Engineer: The target is a DUF2249 domain-containing protein from Pseudomonadota, perhaps shown as a single domain of a longer chain. The binder is an antibody Fv, a VH paired with a VL.
Target sequence: MEGSDEILVDARGLAAPEPLERVMDALDTLGPGQTIRLLLHREPFPLYELLAERGYAHATHEDVEGNYVILIRSSHDPTAPPARE
Starting Fv: VH: QVQLVQSGAEVKKPGASVKVSCRASGYTSLNNIISWVRQAPGQGLEWMGWIIPSIGVTDYSQKLQGRVTMTTDTSTNTVYMELRTLQSDDTAVYYCARELRKPTPSGKYEYKEVWGQGTTVTVSS VL: DVVMTQSPLSLPVTLGQPASISCRSSQSLQRYGGDPNLNWFQQGPGQSPRRLIYKVSNRYSGVPDRFSGSGSGTDFTLKISRVEAEDVGVYYCMQSEYTPYTFGGGTKVEIK

Co-folded model of the target and the binder:
């Protein structure tokens, strides 16, 4: 299941709107239990509304280098891993 | 092979609107943008904006904001650009362009860009 | 808007000679580490434009390796190592780092 659980979209340094284009491509392939990991240099506020409208949830954090990491999954994925522990 | 075919030349009076179509043939992702660029006679290129056909998201040049609308008909793989309240300085050739991306075995992306043939719009009294 | 200024405006060349075109932006295009979003286009006589270079130095598919790009910050250069007859036309730089995207005024390359 390694690799198939996560789809990496590294869009750092890409000209707008290519990050969005790549996210849309990844969403088209997103299967049950999968998460998209999106990397960007800036927080993509307009993306969040778009995701919610289409039934996707996100979680965003900033890594130690200042990159934004956005984890995207289906809002209704019944196979999503539970919280660990 | 991806091709972009645009609608034919238009002659308009000041104050009118024009709607130019751009139809893609061949395989293409609806997530790839269509950009519009215009070129006045004897002048350089001017970016007008882009649309992502699959979701209808657009971004327009601020100079044209309020006068331009880009729409899509995904069933016919066609994008439309409408420019309203035409003035004589809107006389130009209008191009659509689409960027294509293909992953390669090395993991890098191969970028290709396809342009329409251009649509001449003449605005005269 | 970011203003892109090209020089020279006209560049007559002899076949087989190198050519160099300069592009300067009104503000730095460097926002992050790595190459900024600076592009080069060519438009042959009576033809639609085509993109040659993205992110300063990367060639689009099908672009010959005699085309190379360089630069950073506000100063960018397109070089043609050996000009061929098919290279005639107008060359444009374009920045796609900030909306609206803006083109330079163009450099006309013609064979002497």
């Amino acid at each position: 299941m390694e690799g198939s659980d996560e789809i990496l979209v590294d869009a750092r340094g890409l000209a707008a709107p290519e990050p969005l284009e790549r996210v849309m491509d990844a969403l088209d392939t997103l299967g049950p239990g999968q998460t998209i990991r999106l990397l960007l240099h800036r927080e993509p506020f307009p993306l969040y509304e778009l995701l919610a409208e289409r039934g996707y949830a996100h979680a965003t954090h900033e890594d130690v280098e200042g990159n934004y990491v956005i984890l995207i999954r289906s809002s209704h994925d019944p196979t999503a891993p539970p919280a660990r522990e | 092979q991806v091709q972009l075919v645009q609608s034919g030349a238009e002659v308009k009076k000041p104050g009118a609107s024009v709607k130019v179509s751009c139809r893609a043939s061949g395989y293409t992702s609806l997530n790839n943008i269509i950009s519009w660029v215009r070129q006045a006679p004897g002048q350089g290129l001017e970016w007008m904006g882009w649309i992502i056909p699959s979701i209808g998201v657009t971004d327009y040049s601020q100079k044209l904001q309020g006068r331009v609308t880009m729409t899509t008909d995904t069933s016919t793989n066609t994008v439309y650009m409408e420019l309203r309240t035409l003035q004589s300085d809107d006389t130009a050739v209008y191009y659509c362009a689409r960027e294509l991306r293909k992953p390669t075995p090395s993991g890098k992306y191969e970028y290709k860009e396809v342009w329409g043939q251009g649509t001449t719009v003449t605005v005269s009294s | 808007d970011v203003v892109m200024t090209q020089s020279p405006l006209s560049l007559p060349v002899t076949l087989g000679q190198p050519a160099s075109i300069s592009c300067r932006s009104s503000q730095s295009l460097q926002r992050y580490g790595g190459d900024p979003n600076l592009n080069w286009f060519q438009q042959g006589p009576g033809q639609s434009p085509r993109r040659l270079i993205y992110k300063v130095s990367n060639r689009y598919s099908g672009v010959p390796d005699r085309f190379s790009g360089s630069g950073s910050g506000t100063d960018f250069t397109l070089k043609i190592s050996r000009v061929e007859a098919e290279d005639v036309g107008v060359y444009y730089c374009m920045q796609s780092e900030y909306t609206p995207y803006t083109f330079g005024g163009g450099t006309k390359v013609e064979i002497k």
What are we working with, and where does the Fv sit?

Analyst: Everything here, structures and outcomes alike, is computed; nothing has been measured. Numbering runs sequentially along each chain. The modelled site combines target helices, including Glu18, Leu20, Glu21, Arg22, Met24, Asp25, Asp28, Leu50 and Arg54, with loops around Gly13 to Pro17 and His41 to Arg42. VH covers most of the helical surface, while VL sits mainly over the loops. The starting Fv is the first incumbent.

Engineer: The first step pairs VH Ile52→Thr in CDR-H2 with VH Tyr111→Phe in CDR-H3. What happens?

Analyst: Predicted affinity decreases sharply, so the incumbent stays. Ile52 packs on target Leu20, while Tyr111 packs on Glu18 and hydrogen-bonds to Glu18 and Arg22. The double mutant has no reliable modelled placement, so its new contacts can't be read. Phe lacks Tyr's hydroxyl and Thr is less greasy than Ile; either loss may matter.

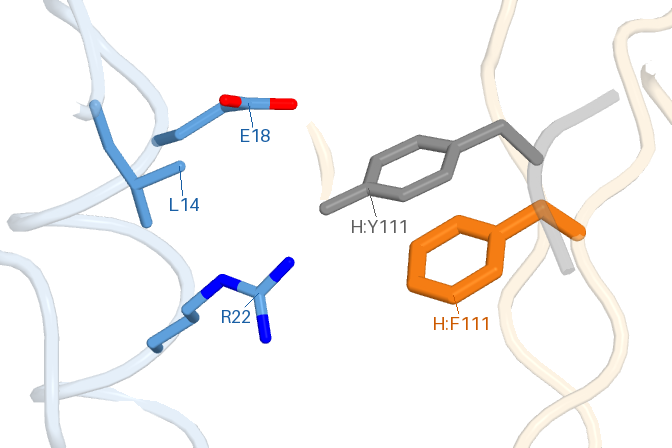
VH Tyr111→Phe near target Leu14, Glu18 and Arg22, with the old side chain gray, the new one orange and the target blue. Throughout, dashed lines are the polar contacts of just the one model drawn; the discussion ignores those that don't recur across predictions.

Engineer: Next, VH Ile52→His, with VL Asn37→Phe in CDR-L1?

Analyst: This is a poorer predicted binder, and the incumbent remains. His52 still packs on Leu20 and adds Met24. Phe37 packs on Gly13, Leu14 and Ala15, but gives up the hydrogen bond from Asn37's side chain to the backbone of Gly13. That lost polar contact may outweigh the extra packing, though the pair can't be separated.

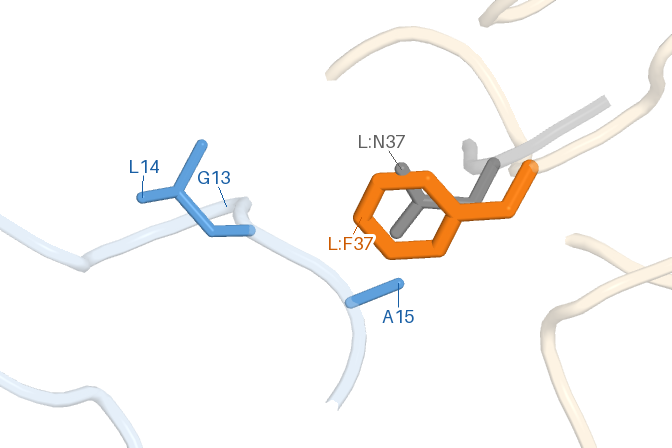
VL Asn37→Phe beside target Gly13, Leu14 and Ala15.

Engineer: What about VH Asn31→Tyr in CDR-H1 and VL Tyr32→Glu in CDR-L1?

Analyst: Strongly deleterious, by prediction; neither mutation is kept. Asn31 packs on Met24 and hydrogen-bonds to Asp25 and Asp28, while VL Tyr32 packs on His41. The model can't place the variant with confidence. Perhaps Tyr31 is too bulky for Asn's spot, but Glu32 may equally be to blame.

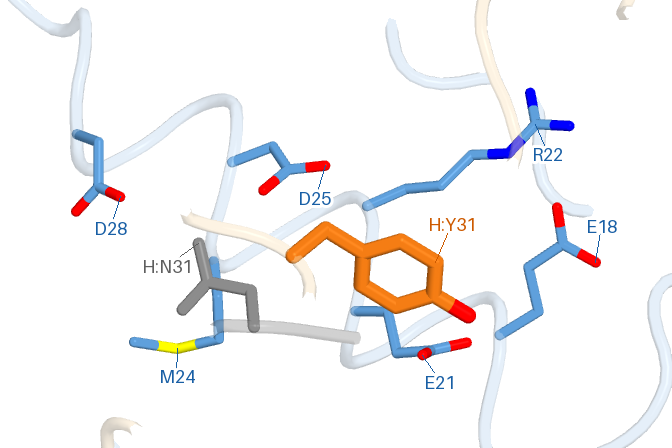
VH Asn31→Tyr laid onto the earlier design's pose, near target Glu18, Glu21, Arg22, Met24, Asp25 and Asp28.

Engineer: And VH Ile55→Ser in CDR-H2, together with VH Tyr111→Lys?

Analyst: Computed binding goes down, so the incumbent holds. Ile55 packs on Leu20, Met24, Leu50 and Arg54; Ser55 keeps only a slight contact with Arg54. Lys111 forms a salt bridge with Glu18 but loses Tyr's hydrogen bond to Arg22. The whole pose also shifts. Ser is probably too small and polar to replace Ile's greasy contact.

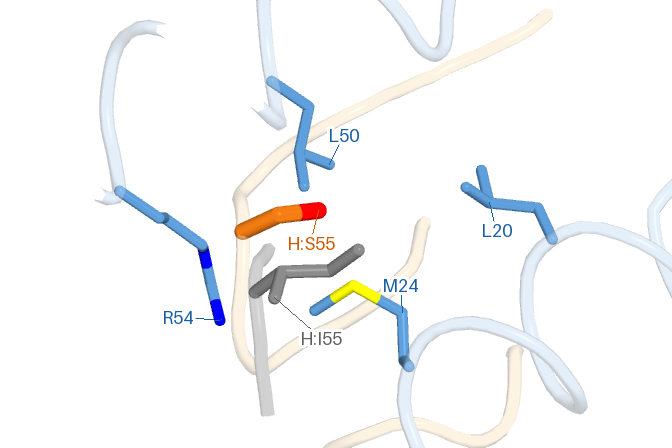
VH Ile55→Ser beside target Leu20, Met24, Leu50 and Arg54.

Engineer: Does VH Asn31→Arg do anything useful alongside VH Ile55→Leu?

Analyst: No, the pair is predicted to be deleterious and is dropped. Arg31 keeps Met24 and forms salt bridges with Asp25 and Asp28. Leu55 holds Leu20 and Met24 but loses Leu50 and Arg54. Elsewhere, VH Val57 picks up Leu50, and VL Tyr32 packs on Arg12 and Gly13. With so much gained, the contacts don't fully explain the drop.

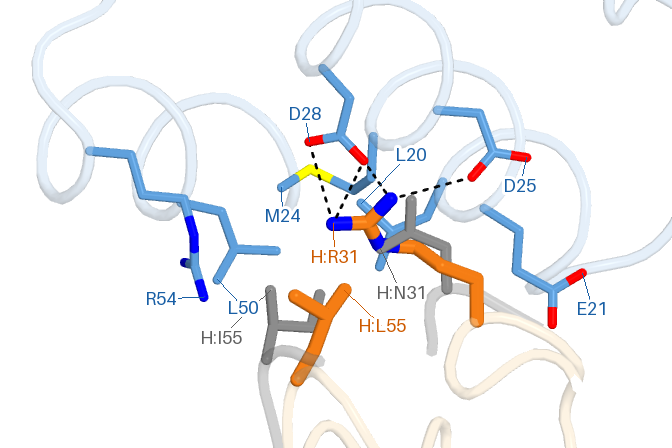
VH Asn31→Arg and Ile55→Leu among target Leu20, Glu21, Met24, Asp25, Asp28, Leu50 and Arg54.

Engineer: The next step combines VH Trp50→Leu in CDR-H2 and VH Arg101→Tyr in CDR-H3. The result?

Analyst: A much poorer predicted binder; the incumbent is unchanged. Trp50 packs on Pro17. Arg101 packs on Glu18 and Glu21 and forms salt bridges with both and with Asp25, despite lying near the like-charged Arg22. No dependable pose emerges for the variant. Losing Arg's positive charge beside three acids is a likely cost, but Trp50 changes too.

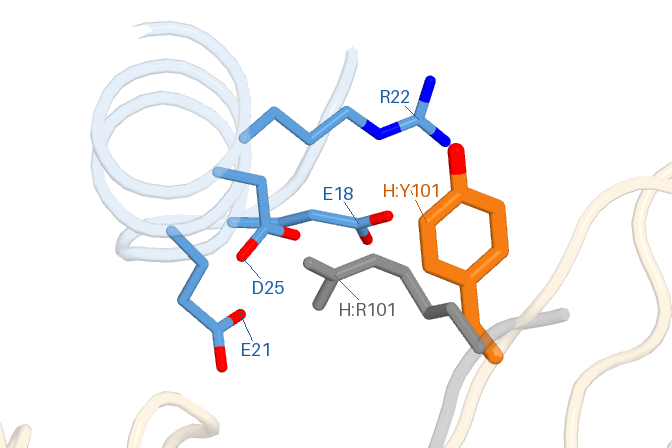
VH Arg101→Tyr laid onto the earlier design's pose, near target Glu18, Glu21, Arg22 and Asp25.

Engineer: How does VH Asn31→Ser fare with VL Arg31→Lys in CDR-L1?

Analyst: Predicted affinity falls steeply, and both mutations are discarded. VH Asn31 has the Met24, Asp25 and Asp28 contacts already described; VL Arg31 merely sits near the like-charged Arg42. The variant's pose is again unreliable. VL Lys31 preserves the charge, so the shorter VH Ser31 is the likelier problem, though this isn't isolated.

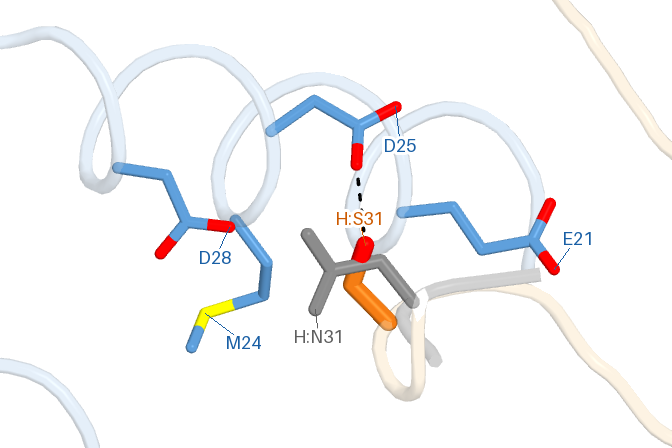
VH Asn31→Ser near target Glu21, Met24, Asp25 and Asp28.

Engineer: Now VH Val57→Asn in CDR-H2 and VL Tyr101→Trp in CDR-L3?

Analyst: Predicted to be beneficial, so the pair is carried forward as the new incumbent. Residue 57 makes only marginal contact either way, with Leu20 before and Leu50 after. VL Tyr101 hydrogen-bonds to the backbone of Ala16; Trp101 instead packs on Pro17. A large aromatic surface suits proline, which may explain the gain.

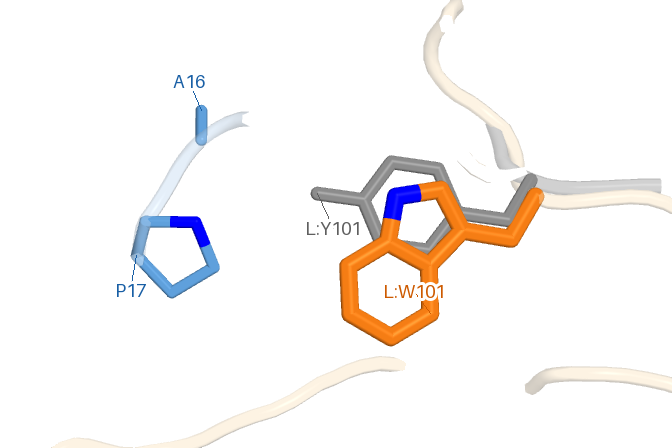
VL Tyr101→Trp beside target Ala16 and Pro17.

Engineer: From there, VH Glu99→Arg and VH Tyr109→Glu, both in CDR-H3?

Analyst: Computed binding goes up, and both mutations join the incumbent. Glu99 has no steady target contact, whereas Arg99 packs on Glu18 and forms salt bridges with Glu18 and Glu21. Tyr109 packs on Arg22; Glu109 forms a salt bridge with it. Arg101 gives up Glu18 and Glu21, keeps Asp25 and now packs on Arg22. Better charge matching is the likely reason.

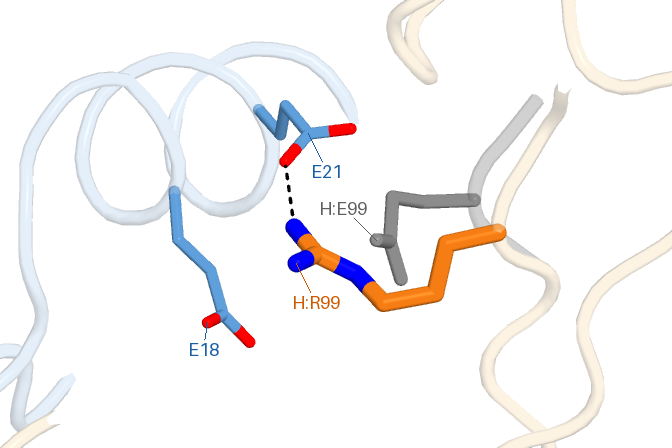
VH Glu99→Arg near target Glu18 and Glu21.

Engineer: Against this incumbent, what do VH Asn31→Tyr and VL Lys55→Arg in CDR-L2 do?

Analyst: They are predicted to be highly deleterious, and the incumbent stays. Tyr31 packs on Glu21, Met24, Asp25 and Asp28, but keeps only the Asp28 hydrogen bond; Asn31 also reaches Asp25 and the backbone of Met24. VL Lys55's hydrogen bond to the backbone of Gly13 gives way to slight contact with Gly13 and Leu14. Lost polar contacts may outweigh the added packing.

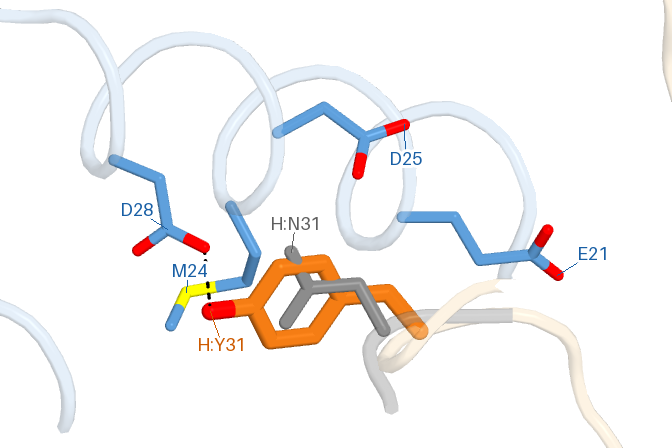
VH Asn31→Tyr near target Glu21, Met24, Asp25 and Asp28.

Engineer: VH Asn31→Val with VH Ile55→Asp?

Analyst: A far poorer predicted binder, so neither is adopted. Asn31's polar contacts and Ile55's packing on Leu20, Met24 and Arg54 are both at stake, and the variant has no trustworthy pose. Val can't hydrogen-bond through its side chain, and Asp puts a charge where a greasy residue sat. Either could hurt.

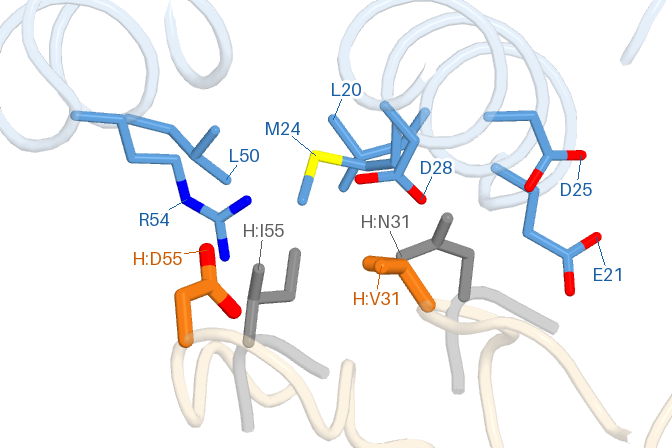
VH Ile55→Asp and Asn31→Val among target Leu20, Glu21, Met24, Asp25, Asp28, Leu50 and Arg54.

Engineer: VH Asn31→Ser returns here, joined by VH Arg101→Lys. Where does that land?

Analyst: Predicted affinity decreases greatly; the incumbent is kept. Arg101 packs on Arg22 and forms a salt bridge with Asp25. The model again fails to settle on a pose. Lys retains the positive charge, so charge alone may not be enough at 101, but Ser31 could account for the loss.

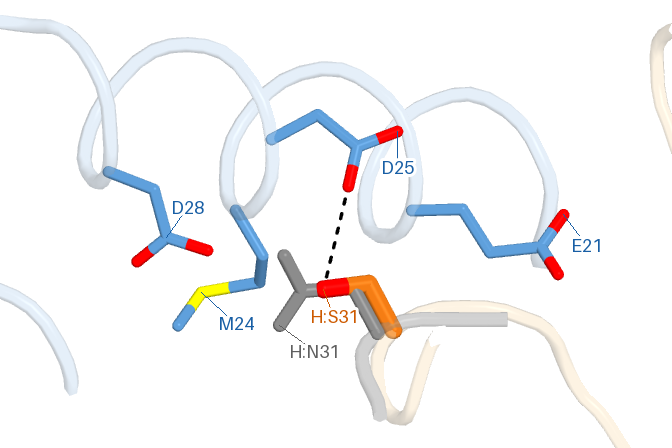
VH Asn31→Ser near target Glu21, Met24, Asp25 and Asp28.

Engineer: And VH Ile33→Val in CDR-H1 with VH Asn57→Ser?

Analyst: Predicted to be neutral, so the incumbent doesn't change. Val33 keeps Ile's packing on Pro17 and Glu21, as well as the hydrogen bond from its own backbone to Glu21. Ser57 touches Leu20 only lightly, much as Asn57 does. VH Asn32 loses a hydrogen bond to Glu21, with no visible penalty overall. These are mild changes in size.

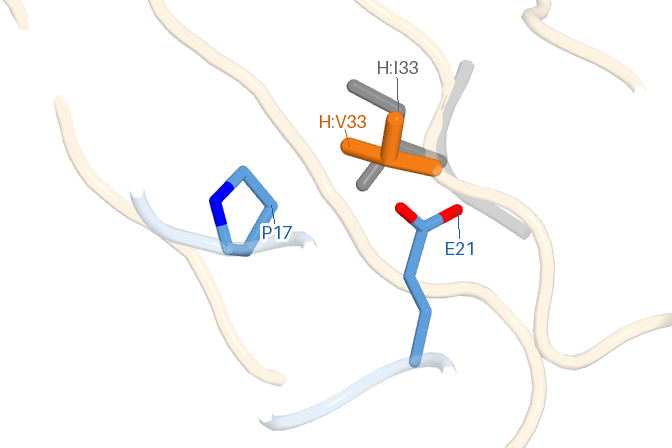
VH Ile33→Val beside target Pro17 and Glu21.

Engineer: Next come VH Arg101→Met and VL Ser96→Phe in CDR-L3.

Analyst: Computed binding drops, and both are rejected. Met101 loses the Asp25 salt bridge and only grazes Arg22, while Arg99 stops packing on Glu18. VL Phe96 does pack on Ala15, which Ser96 scarcely reaches. The missing positive charge at 101 is the likelier cause.

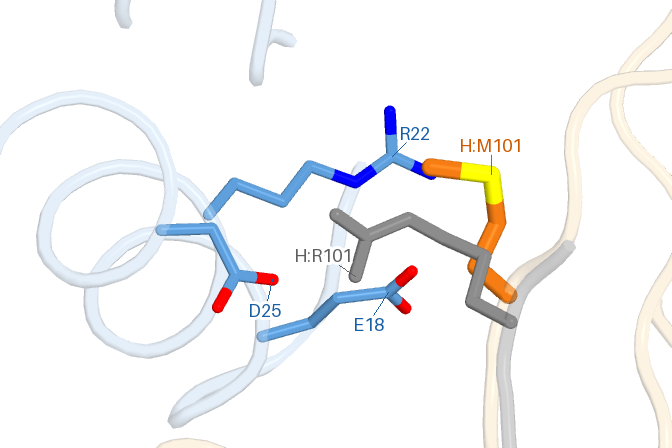
VH Arg101→Met near target Glu18, Arg22 and Asp25.

Engineer: What follows from VH Asn32→Tyr in CDR-H1 and VH Trp50→Asn?

Analyst: A large predicted loss, which leaves the incumbent in place. Tyr32 packs on Glu21 in place of Asn32's hydrogen bond. Asn50 has only faint contact with Pro17, where Trp50 packs firmly. Ile55 gains Leu50, without rescuing the design. Asn offers far less surface than Trp, a plausible cause, though Tyr32 may contribute.

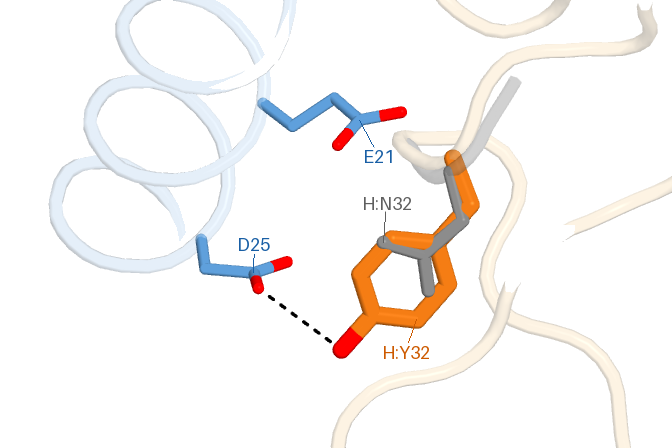
VH Asn32→Tyr near target Glu21 and Asp25.

Engineer: VH Arg101→Tyr comes back, now with VH Tyr111→Lys?

Analyst: It is a much poorer predicted binder, and the incumbent stands. Tyr101 packs on Glu18, Glu21 and Arg22 and hydrogen-bonds to both acids, but the Asp25 salt bridge is gone. Lys111 forms a salt bridge with Glu18 yet sits near the like-charged Arg22. The swap probably removes positive charge where it helps and adds it where it doesn't.

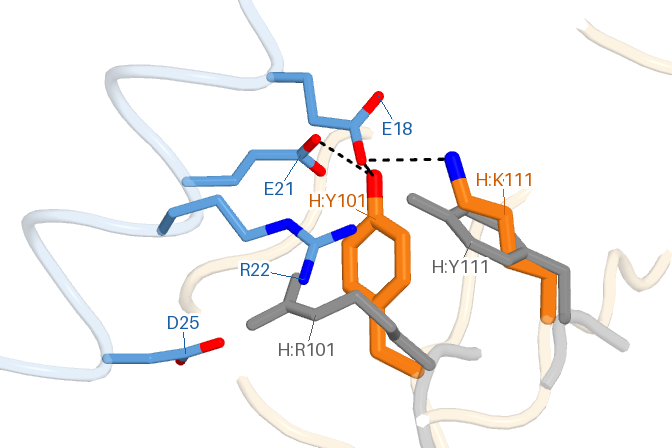
VH Arg101→Tyr and Tyr111→Lys among target Glu18, Glu21, Arg22 and Asp25.

Engineer: VH Ile33→Ala with VL Ser96→Asp?

Analyst: Predicted to be beneficial; the pair enters the incumbent. Ala33 loses the packing on Pro17 and Glu21 but keeps its backbone hydrogen bond to Glu21. VL Asp96 packs on Ala15, and VH Ile55 gains Leu50, while Asn32's hydrogen bond to Glu21 disappears. The contacts don't clearly explain the gain or show which mutation supplies it.

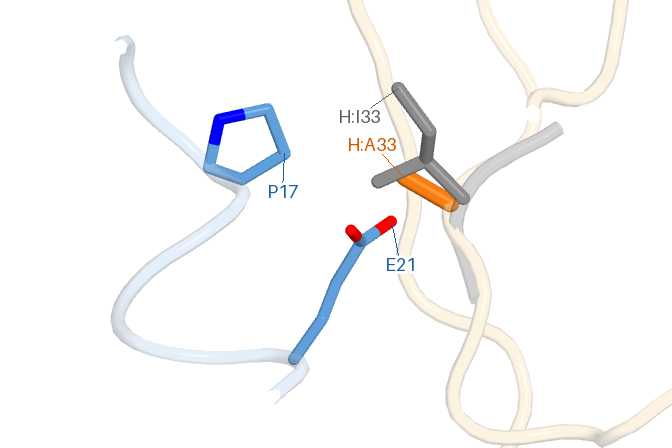
VH Ile33→Ala beside target Pro17 and Glu21.

Engineer: And VH Ile55→Arg with VH Tyr111→Arg?

Analyst: Predicted affinity decreases, so the incumbent survives. Arg55 packs on Leu50 and forms a salt bridge with Glu53, but loses Leu20, Met24 and Arg54. Arg111 trades Tyr's hydrogen bonds for a salt bridge with Glu18, close to like-charged Arg22. Ile52 gains Met24 and Arg101 gains Glu18, while Glu109 now lies near like-charged Glu18. The new salt bridges probably don't repay the lost greasy packing.

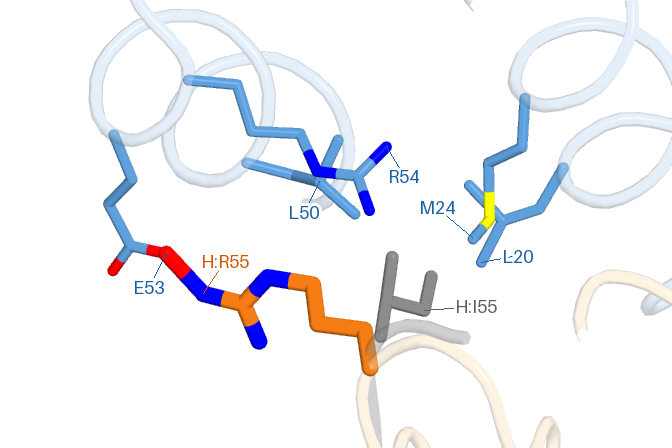
VH Ile55→Arg near target Leu20, Met24, Leu50, Glu53 and Arg54.

Engineer: So which design finishes on top?

Analyst: The incumbent carrying VH Ile33→Ala, Val57→Asn, Glu99→Arg and Tyr109→Glu, plus VL Ser96→Asp and Tyr101→Trp. It is a far better predicted binder than the starting Fv, with a confident modelled interface.
Final Fv: VH: QVQLVQSGAEVKKPGASVKVSCRASGYTSLNNAISWVRQAPGQGLEWMGWIIPSIGNTDYSQKLQGRVTMTTDTSTNTVYMELRTLQSDDTAVYYCARRLRKPTPSGKEEYKEVWGQGTTVTVSS VL: DVVMTQSPLSLPVTLGQPASISCRSSQSLQRYGGDPNLNWFQQGPGQSPRRLIYKVSNRYSGVPDRFSGSGSGTDFTLKISRVEAEDVGVYYCMQDEYTPWTFGGGTKVEIK

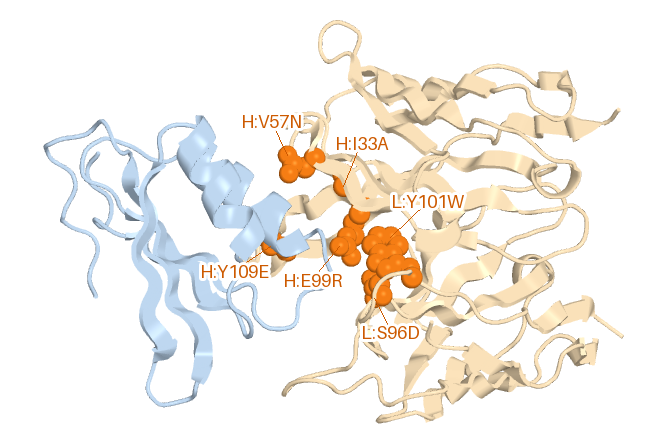
The whole final complex, target pale blue and binder pale orange, with side chains that differ from the start as orange spheres.

Engineer: What does this target want from a binder?

Analyst: The predictions favor a greasy patch ringed by matched charges. In VH, they favor Asn31 facing Met24, Asp25 and Asp28: Tyr, Ser, Val and even Arg all accompany losses. Ile55 suits the Leu20, Met24, Leu50 and Arg54 surface better than smaller, charged or Leu replacements. Ile52 on Leu20 and Trp50 on Pro17 also look worth keeping.

In CDR-H3, keep Arg101 near Asp25, and Tyr111, whose ring and hydroxyl serve Glu18 and Arg22. Arg99 toward Glu18 and Glu109 toward Arg22 arrive together with a gain. Avoid extra positive charge beside Arg22, and don't assume that a new salt bridge repays lost packing.

Positions 33 and 57 look more tolerant: small side chains are accepted there. In VL, favor Trp101 against Pro17, and Asn37 and Lys55 for their hydrogen bonds to the backbone of Gly13. Asp96 belongs to a favorable pair, but its own share is unknown.

That caution applies throughout: every step changes two residues, so these are preferences supported by repeated patterns at some positions and by a single pair at others. Testing the mutations singly would sharpen them, and only experiments can show whether any of these designs binds.